Student: How does a small protein grip a surface where exposed aromatic rings lie among hydroxyls, amides and charged groups? It has to cover the greasy parts without leaving the polar ones short of partners. The target here is a DUF72 domain-containing protein from Pseudomonadota.

Its sequence is: MESSALVLVGAVDWVHPAWRGQFYPEGLPDDWLLSYYNTQFEAVYLAAERWRDVSPATWAQWLADTQDGFHFILETAARAPYVPASGRVVVADAAWEAKHVSWLDAQPDLRALAARITQHAARAEPLFVFSRSGDLARLEQVKSLKEVLGY

The starting design, a 63-residue minibinder, is: SSDLKNLKGMTPEEIAQAFIDHYREDLREEAGGDEKKLKRLEKYYYELWLRVLRERKRARERQ

Folding the sequences together gives this model.
């Protein structure tokens, strides 16, 4: 099993209207958004209603459009007929989220986040930091913190 | 399509080319069999990817 990053930063979904013309360059085809997203973020969180009807063919495309270290974190769905057999795809229940996810809000406590990152890294245990709103300024703060801490 | 599985350590130029290779069949379809149009599309998107990847890299290095 290959090592992956221990601090993975991303958002809920890669589709955010406010990102057009900012994060996503003008003229980038919609079908290419995920490929670009994964050059800047290490993971994406998908709500149950977003992913539960996704076909095997679409999953194959999403996996092909992203790097080996990129992860799809899926909110547990009550009815989920297909989940690809890939180490890059994780179905997260509440216990898993409590252990591995830090939710990024509008005024994050960066010192507490840094401490949590350090604890996870010391245990070689992945920590996913996700923004629900897709707040690019807060996401950049976390990417900078990750880099300053050496991850 | 080409493999996007490992971009670590690549320069923006290499990543931009990898994206063009990955999407070449999509671009060929958009070009409708016109090879001159295909080359224009490849150049256009290569430069788009390259510009934004370089901008992102410089922004990260300044922090």
């Amino acid at each position: 099993m290959e090592s992956s990053a221990l601090v993975l930063v991303g958002a809920v979904d890669w589709v955010h209207p406010a990102w057009r013309g900012q994060f996503y360059p003008e003229g980038l085809p919609d079908d290419w958004l995920l490929s670009y997203y994964n050059t800047q973020f290490e993971a994406v969180y998908l709500a149950a209603e977003r992913w539960r009807d996704v076909s095997p063919a679409t999953w194959a495309q999403w996996l092909a459009d992203t790097q080996d270290g990129f992860h799809f974190i899926l909110e547990t769905a009550a009815r989920a007929p297909y989940v690809p057999a890939s180490g890059r795809v994780v179905v997260a229940d509440a216990a898993w989220e409590a252990k591995h996810v830090s939710w990024l809000d509008a005024q994050p406590d960066l010192r507490a986040l840094a401490a949590r990152i350090t604890q996870h890294a010391a245990r070689a245990e992945p920590l996913f930091v996700f923004s629900r709103s897709g707040d690019l300024a807060r996401l950049e703060q976390v990417k900078s913190l990750k880099e300053v801490l050496g991850y | 399509s080409s493999d996007l599985k490992n971009l670590k350590g690549m320069t923006p130029e290499e990543i931009a080319q990898a994206f063009i290779d990955h999407y070449r069949e999509d671009l060929r379809e958009e070009a409708g069999g016109d090879e001159k149009k295909l080359k224009r599309l490849e150049k256009y998107y290569y430069e788009l990817w390259l510009r934004v990847l370089r901008e992102r890299k410089r922004a990260r290095e300044r922090q």

Tutor: All the structures and binding effects we discuss are predictions, not measurements. The binder's opening loop runs beside target D65, Q67 and D68. Its first helix crosses target W32, S35 and T39, and its second passes target P25, W32, Y36 and Q40. Each step makes one or more swaps in the parent, the best design so far.

Student: What does R56Y do in the second helix?

Tutor: It is disfavored by the calculation, so the start remains the parent. Binder R56 hydrogen-bonds to target Y36 and the backbone of F23, and rests against Q40. A rigid ring may fit poorly among those partners, but the variant cannot be placed reliably, so that is an inference.

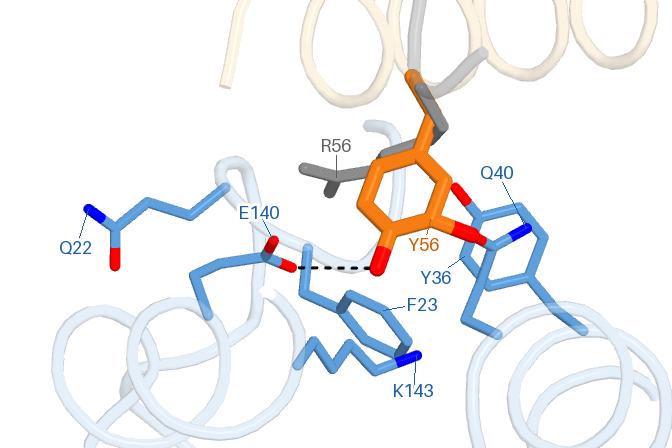
R56Y near target F23, Y36 and Q40, with the old side chain gray, the new one orange and target residues blue. The close-ups each come from a single predicted structure, whose polar contacts are dashed; a bond that most other predictions lack is treated as absent in the text.

Student: And R56Q at the same spot?

Tutor: This is expected to be a stronger binder, and it becomes the parent. Glutamine gives up the bond to target F23, keeps the one to Y36, and adds hydrogen bonds to T39 and Q40. Its amide both donates and accepts, which probably suits this polar cluster.

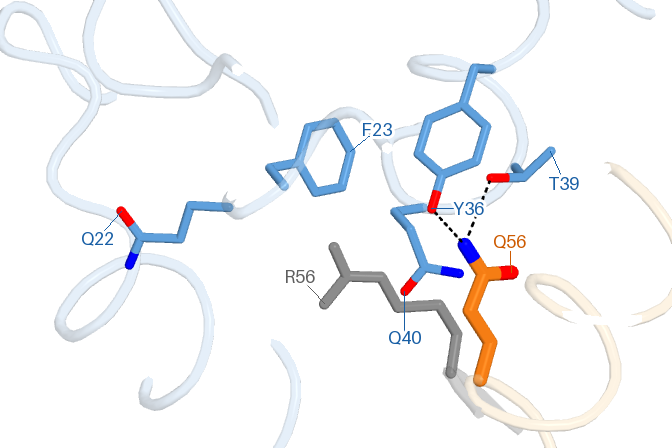
R56Q with target F23, Y36, T39 and Q40.

Student: What about Y23W together with R60L?

Tutor: The calculation strongly disfavors the pair. Binder Y23 lies against target W32 and hydrogen-bonds to S35, while binder R60 forms a salt bridge with target E140. The swaps remove both the hydroxyl and the charge, and either loss could matter.

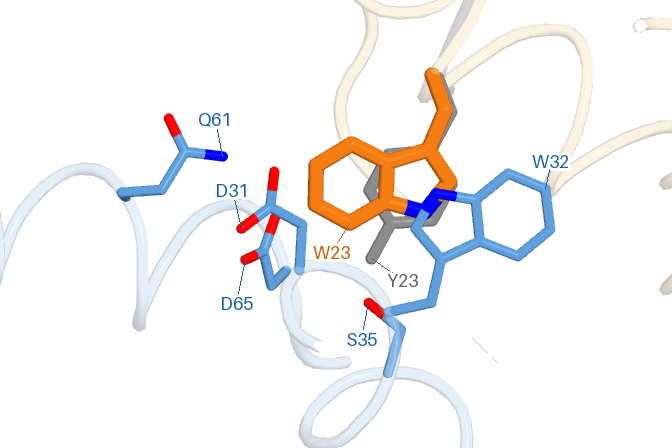
Y23W beside target D31, W32 and S35.

Student: How does W49Y fare?

Tutor: A much weaker binder is expected. Binder W49, in the second helix, touches target L28, W32, S35 and Y36. The tyrosine's placement is uncertain, but its hydroxyl may be unwelcome in this largely nonpolar patch.

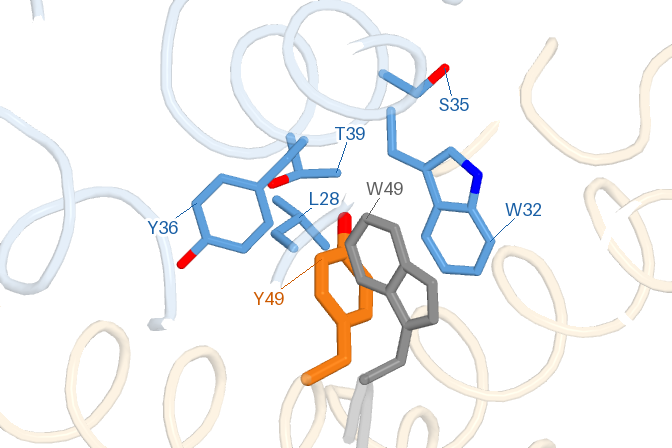
W49Y among target L28, W32, S35 and Y36.

Student: What happens with L4V in the opening loop?

Tutor: It is heavily disfavored by the calculation. Binder L4 leans on target D65. Valine is shorter and branches nearer the backbone, which could alter the loop, though that contact hardly explains so large an effect.

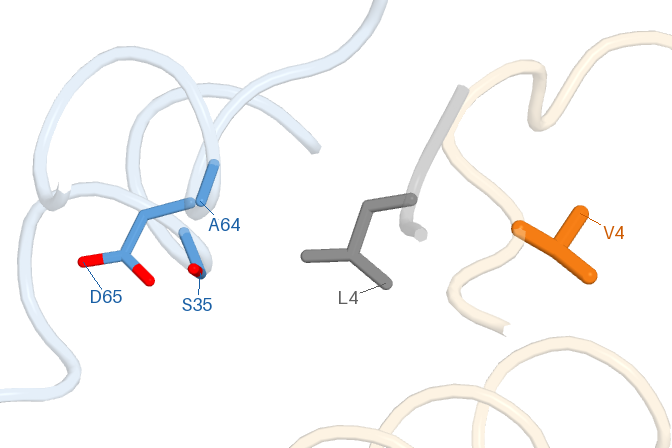
L4V, overlaid on the parent's pose, near target A64 and D65.

Student: Suppose L7Y and W49F come together.

Tutor: That variant is expected to bind more weakly. Binder L7 lies against target Q67 and hydrogen-bonds to it through the backbone, while binder W49 meets the target's aromatic patch. With no dependable arrangement for the variant, this step cannot separate the swaps.

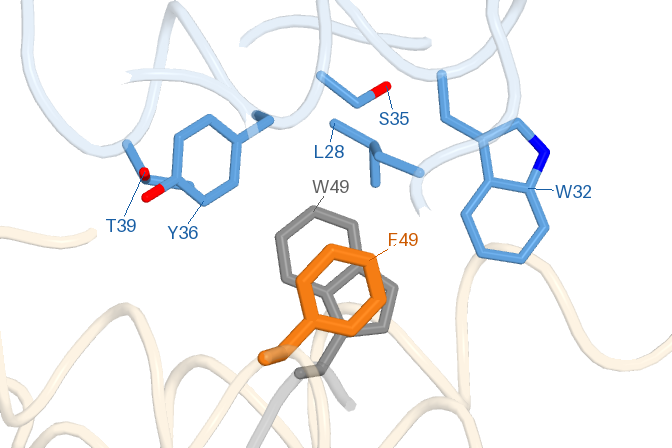
W49F with target L28, W32 and Y36.

Student: And L7Y alone?

Tutor: The calculation disfavors it sharply. Tyrosine could make the same backbone bond to target Q67, so its bulk may be the trouble. The previous pair suffers less, hinting that W49F softens the damage.

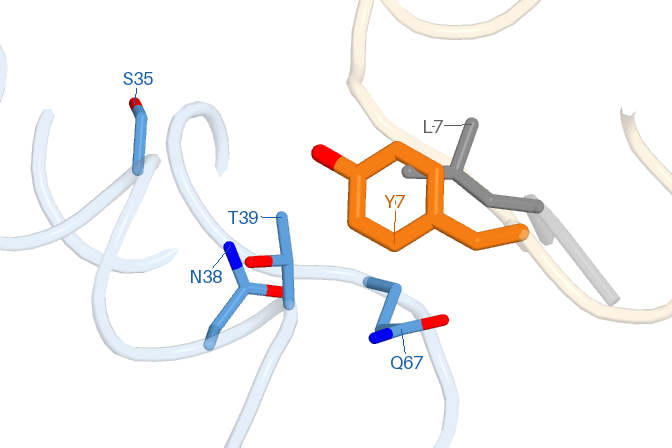
L7Y near target N38, T39 and Q67.

Student: What does L27A do in the first helix?

Tutor: It gives a far weaker binder in the prediction. Binder L27 rests on target W32, and alanine's methyl group is probably too short to cover that ring.

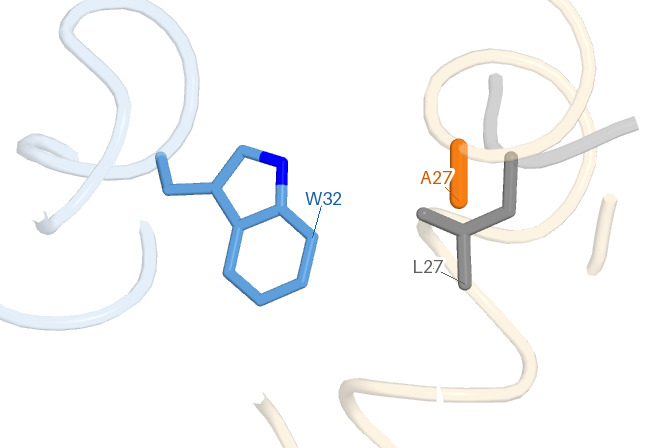
L27A beside target W32.

Student: How about L7Q with R60T?

Tutor: This step is strongly disfavored by the calculation. It puts a polar side chain where leucine meets target Q67 and removes the charge that pairs with target E140. Neither effect is isolated.

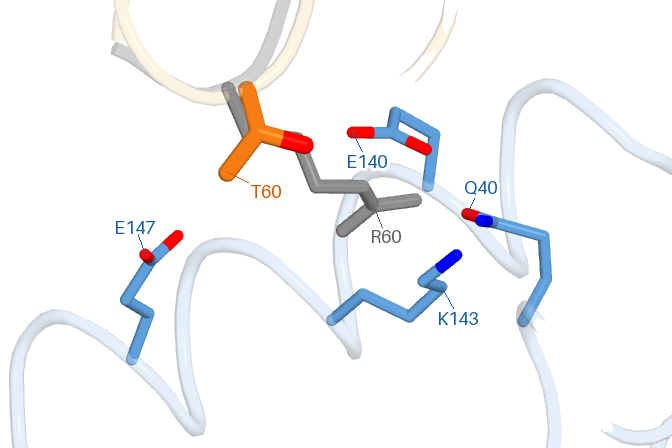
R60T, overlaid on the parent's pose, with target E140, K143 and E147.

Student: What comes of N6Q plus Q56F?

Tutor: Expected binding falls a long way. Binder N6 only grazes target Q67, whereas binder Q56 makes hydrogen bonds that a phenylalanine side chain cannot. That makes Q56F the likelier cause, although N6Q may contribute.

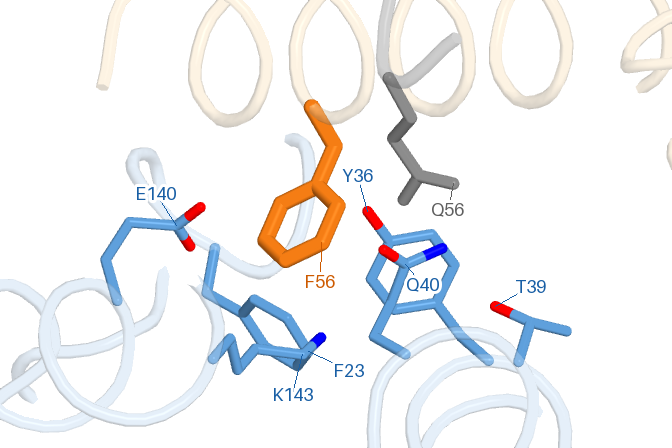
Q56F among target Y36, T39 and Q40.

Student: And Q56R with A59R?

Tutor: The calculation disfavors them. Restoring arginine removes the amide that bonds to target Y36, T39 and Q40, and the result agrees with the earlier comparison at binder position 56. Binder A59 has no lasting contact with the target, and its swap's share is unknown.

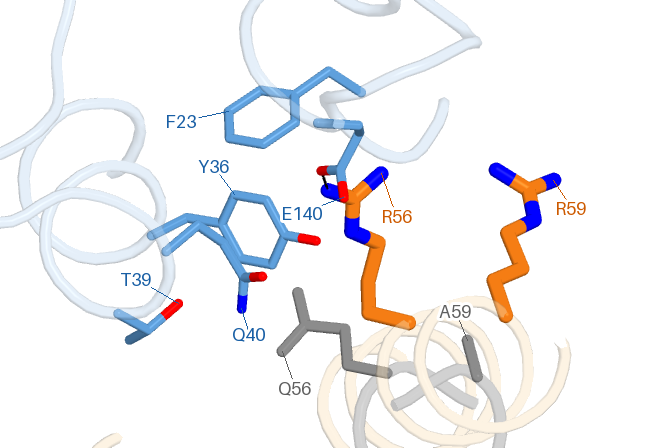
Q56R and A59R near target Y36, T39, Q40 and E140.

Student: What does F19T change?

Tutor: It is expected to make a much weaker binder. Binder F19 reaches from the first helix onto target S35 and T39. Even polar residues offer carbon surface to a ring, and threonine probably covers too little of it.

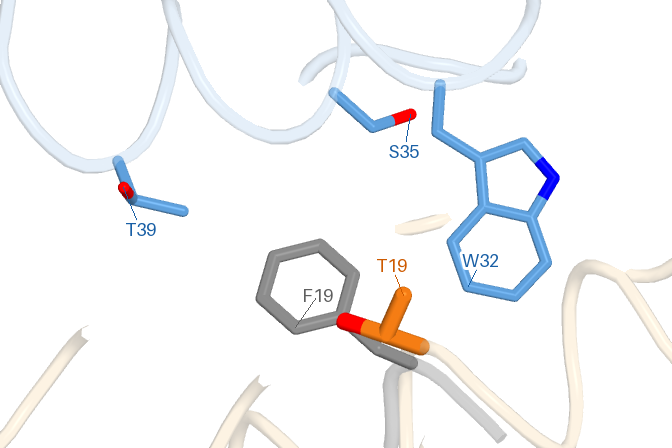
F19T with target W32, S35 and T39.

Student: How do K5M and L27Y do together?

Tutor: They are heavily disfavored by the calculation, so the parent still carries only R56Q. Binder K5 lies along target D68, their backbones hydrogen-bonded. Methionine removes a positive charge near that acid, while tyrosine at binder position 27 might crowd target W32. Both are conjectures, since the variant's placement is unresolved.

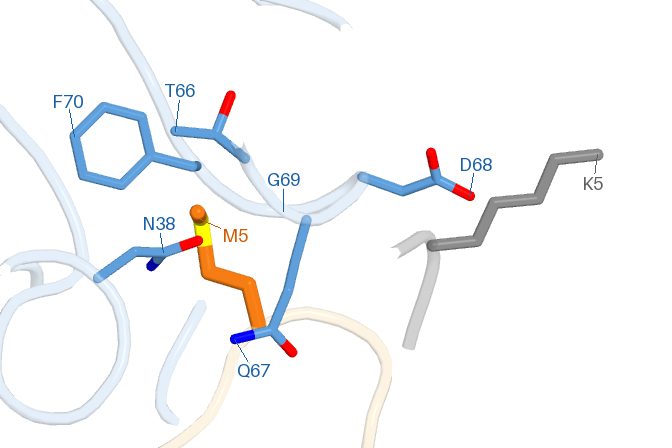
K5M, overlaid on the parent's pose, near target Q67 and D68.

Student: What about W49L?

Tutor: The calculation strongly favors it, making this the new parent. Leucine keeps contact with target W32 and Y36 but lets go of L28 and S35. Elsewhere, binder F19 gains contact with target Y36, and binder K5 forms a salt bridge with target D68, though it also nears the positive R88. Binder L4, H22 and L48 lose touch with target D65, A64 and L28, respectively. A smaller nonpolar side chain may let the whole binder settle into a better fit.

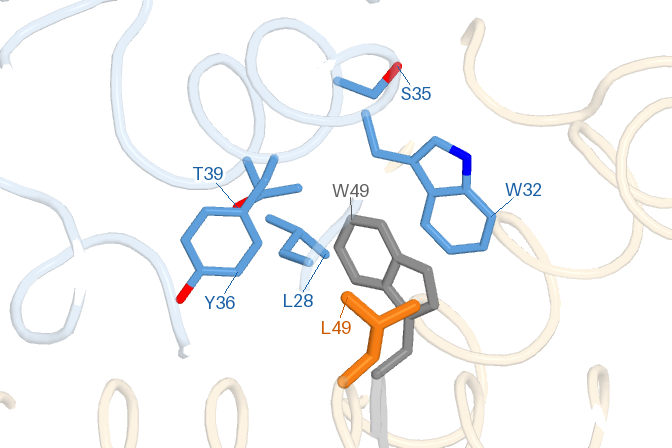
W49L among target L28, W32, S35 and Y36.

Student: What follows from V52A with L53F?

Tutor: A stronger binder is expected, and both swaps pass into the parent. Binder A52 touches target P25 and Y36, as valine does. Binder F53 keeps leucine's contact with target Y36 and extends to T39. This step alone cannot say which swap helps.

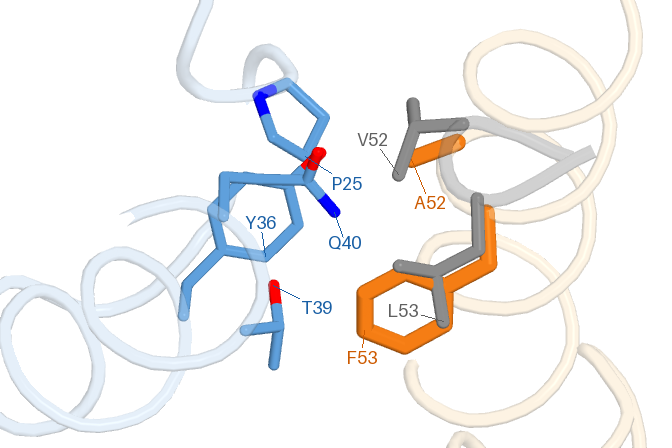
V52A and L53F with target P25, Y36 and T39.

Student: And if F53L puts the leucine back?

Tutor: Predicted binding is essentially unchanged, and the parent keeps F53. Leucine holds on to target Y36 and loses T39, while binder Q56 picks up contact with target F23. This points to V52A as the source of the previous gain. Alanine may allow a closer approach, though its contacts don't show why it helps.

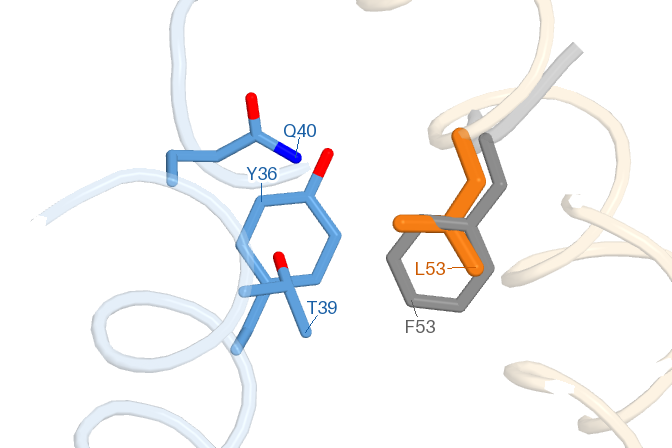
F53L beside target Y36, T39 and Q40.

Student: Which design ranks highest overall?

Tutor: The one carrying W49L, V52A, L53F and R56Q, which is expected to be a far stronger binder than the start and has a confidently modelled interface.

Its sequence is: SSDLKNLKGMTPEEIAQAFIDHYREDLREEAGGDEKKLKRLEKYYYELLLRAFREQKRARERQ

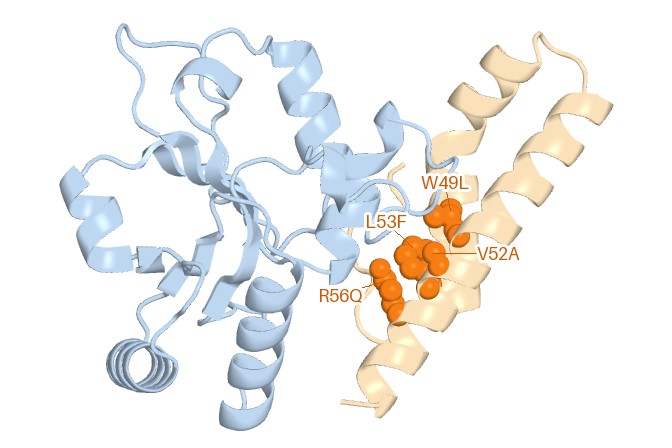
The whole final complex, with the target pale blue, the binder pale orange and side chains that differ from the start as orange spheres.

Student: So what does this target want from a binder?

Tutor: The predictions favor nonpolar cover of the right size around target W32 and Y36. The binder's first helix supplies F19, Y23 and L27. Its second does best with leucine at 49, alanine at 52, and either phenylalanine or leucine at 53. Binder Y45 and L48 also touch the target, but no swap tests them.

Around that core, the predictions favor matched polar partners, most clearly a glutamine at binder position 56 for target Y36 and Q40. Binder K5 pairs with target D68, and binder R60 with target E140 and E147, although neither charge is tested alone. The binder's loop does best keeping its leucines at 4 and 7.

The changes to avoid in the binder, by these calculations, are shrinking F19 or L27, putting valine at 4 or tyrosine at 7 or 49, and placing an aromatic ring at 56.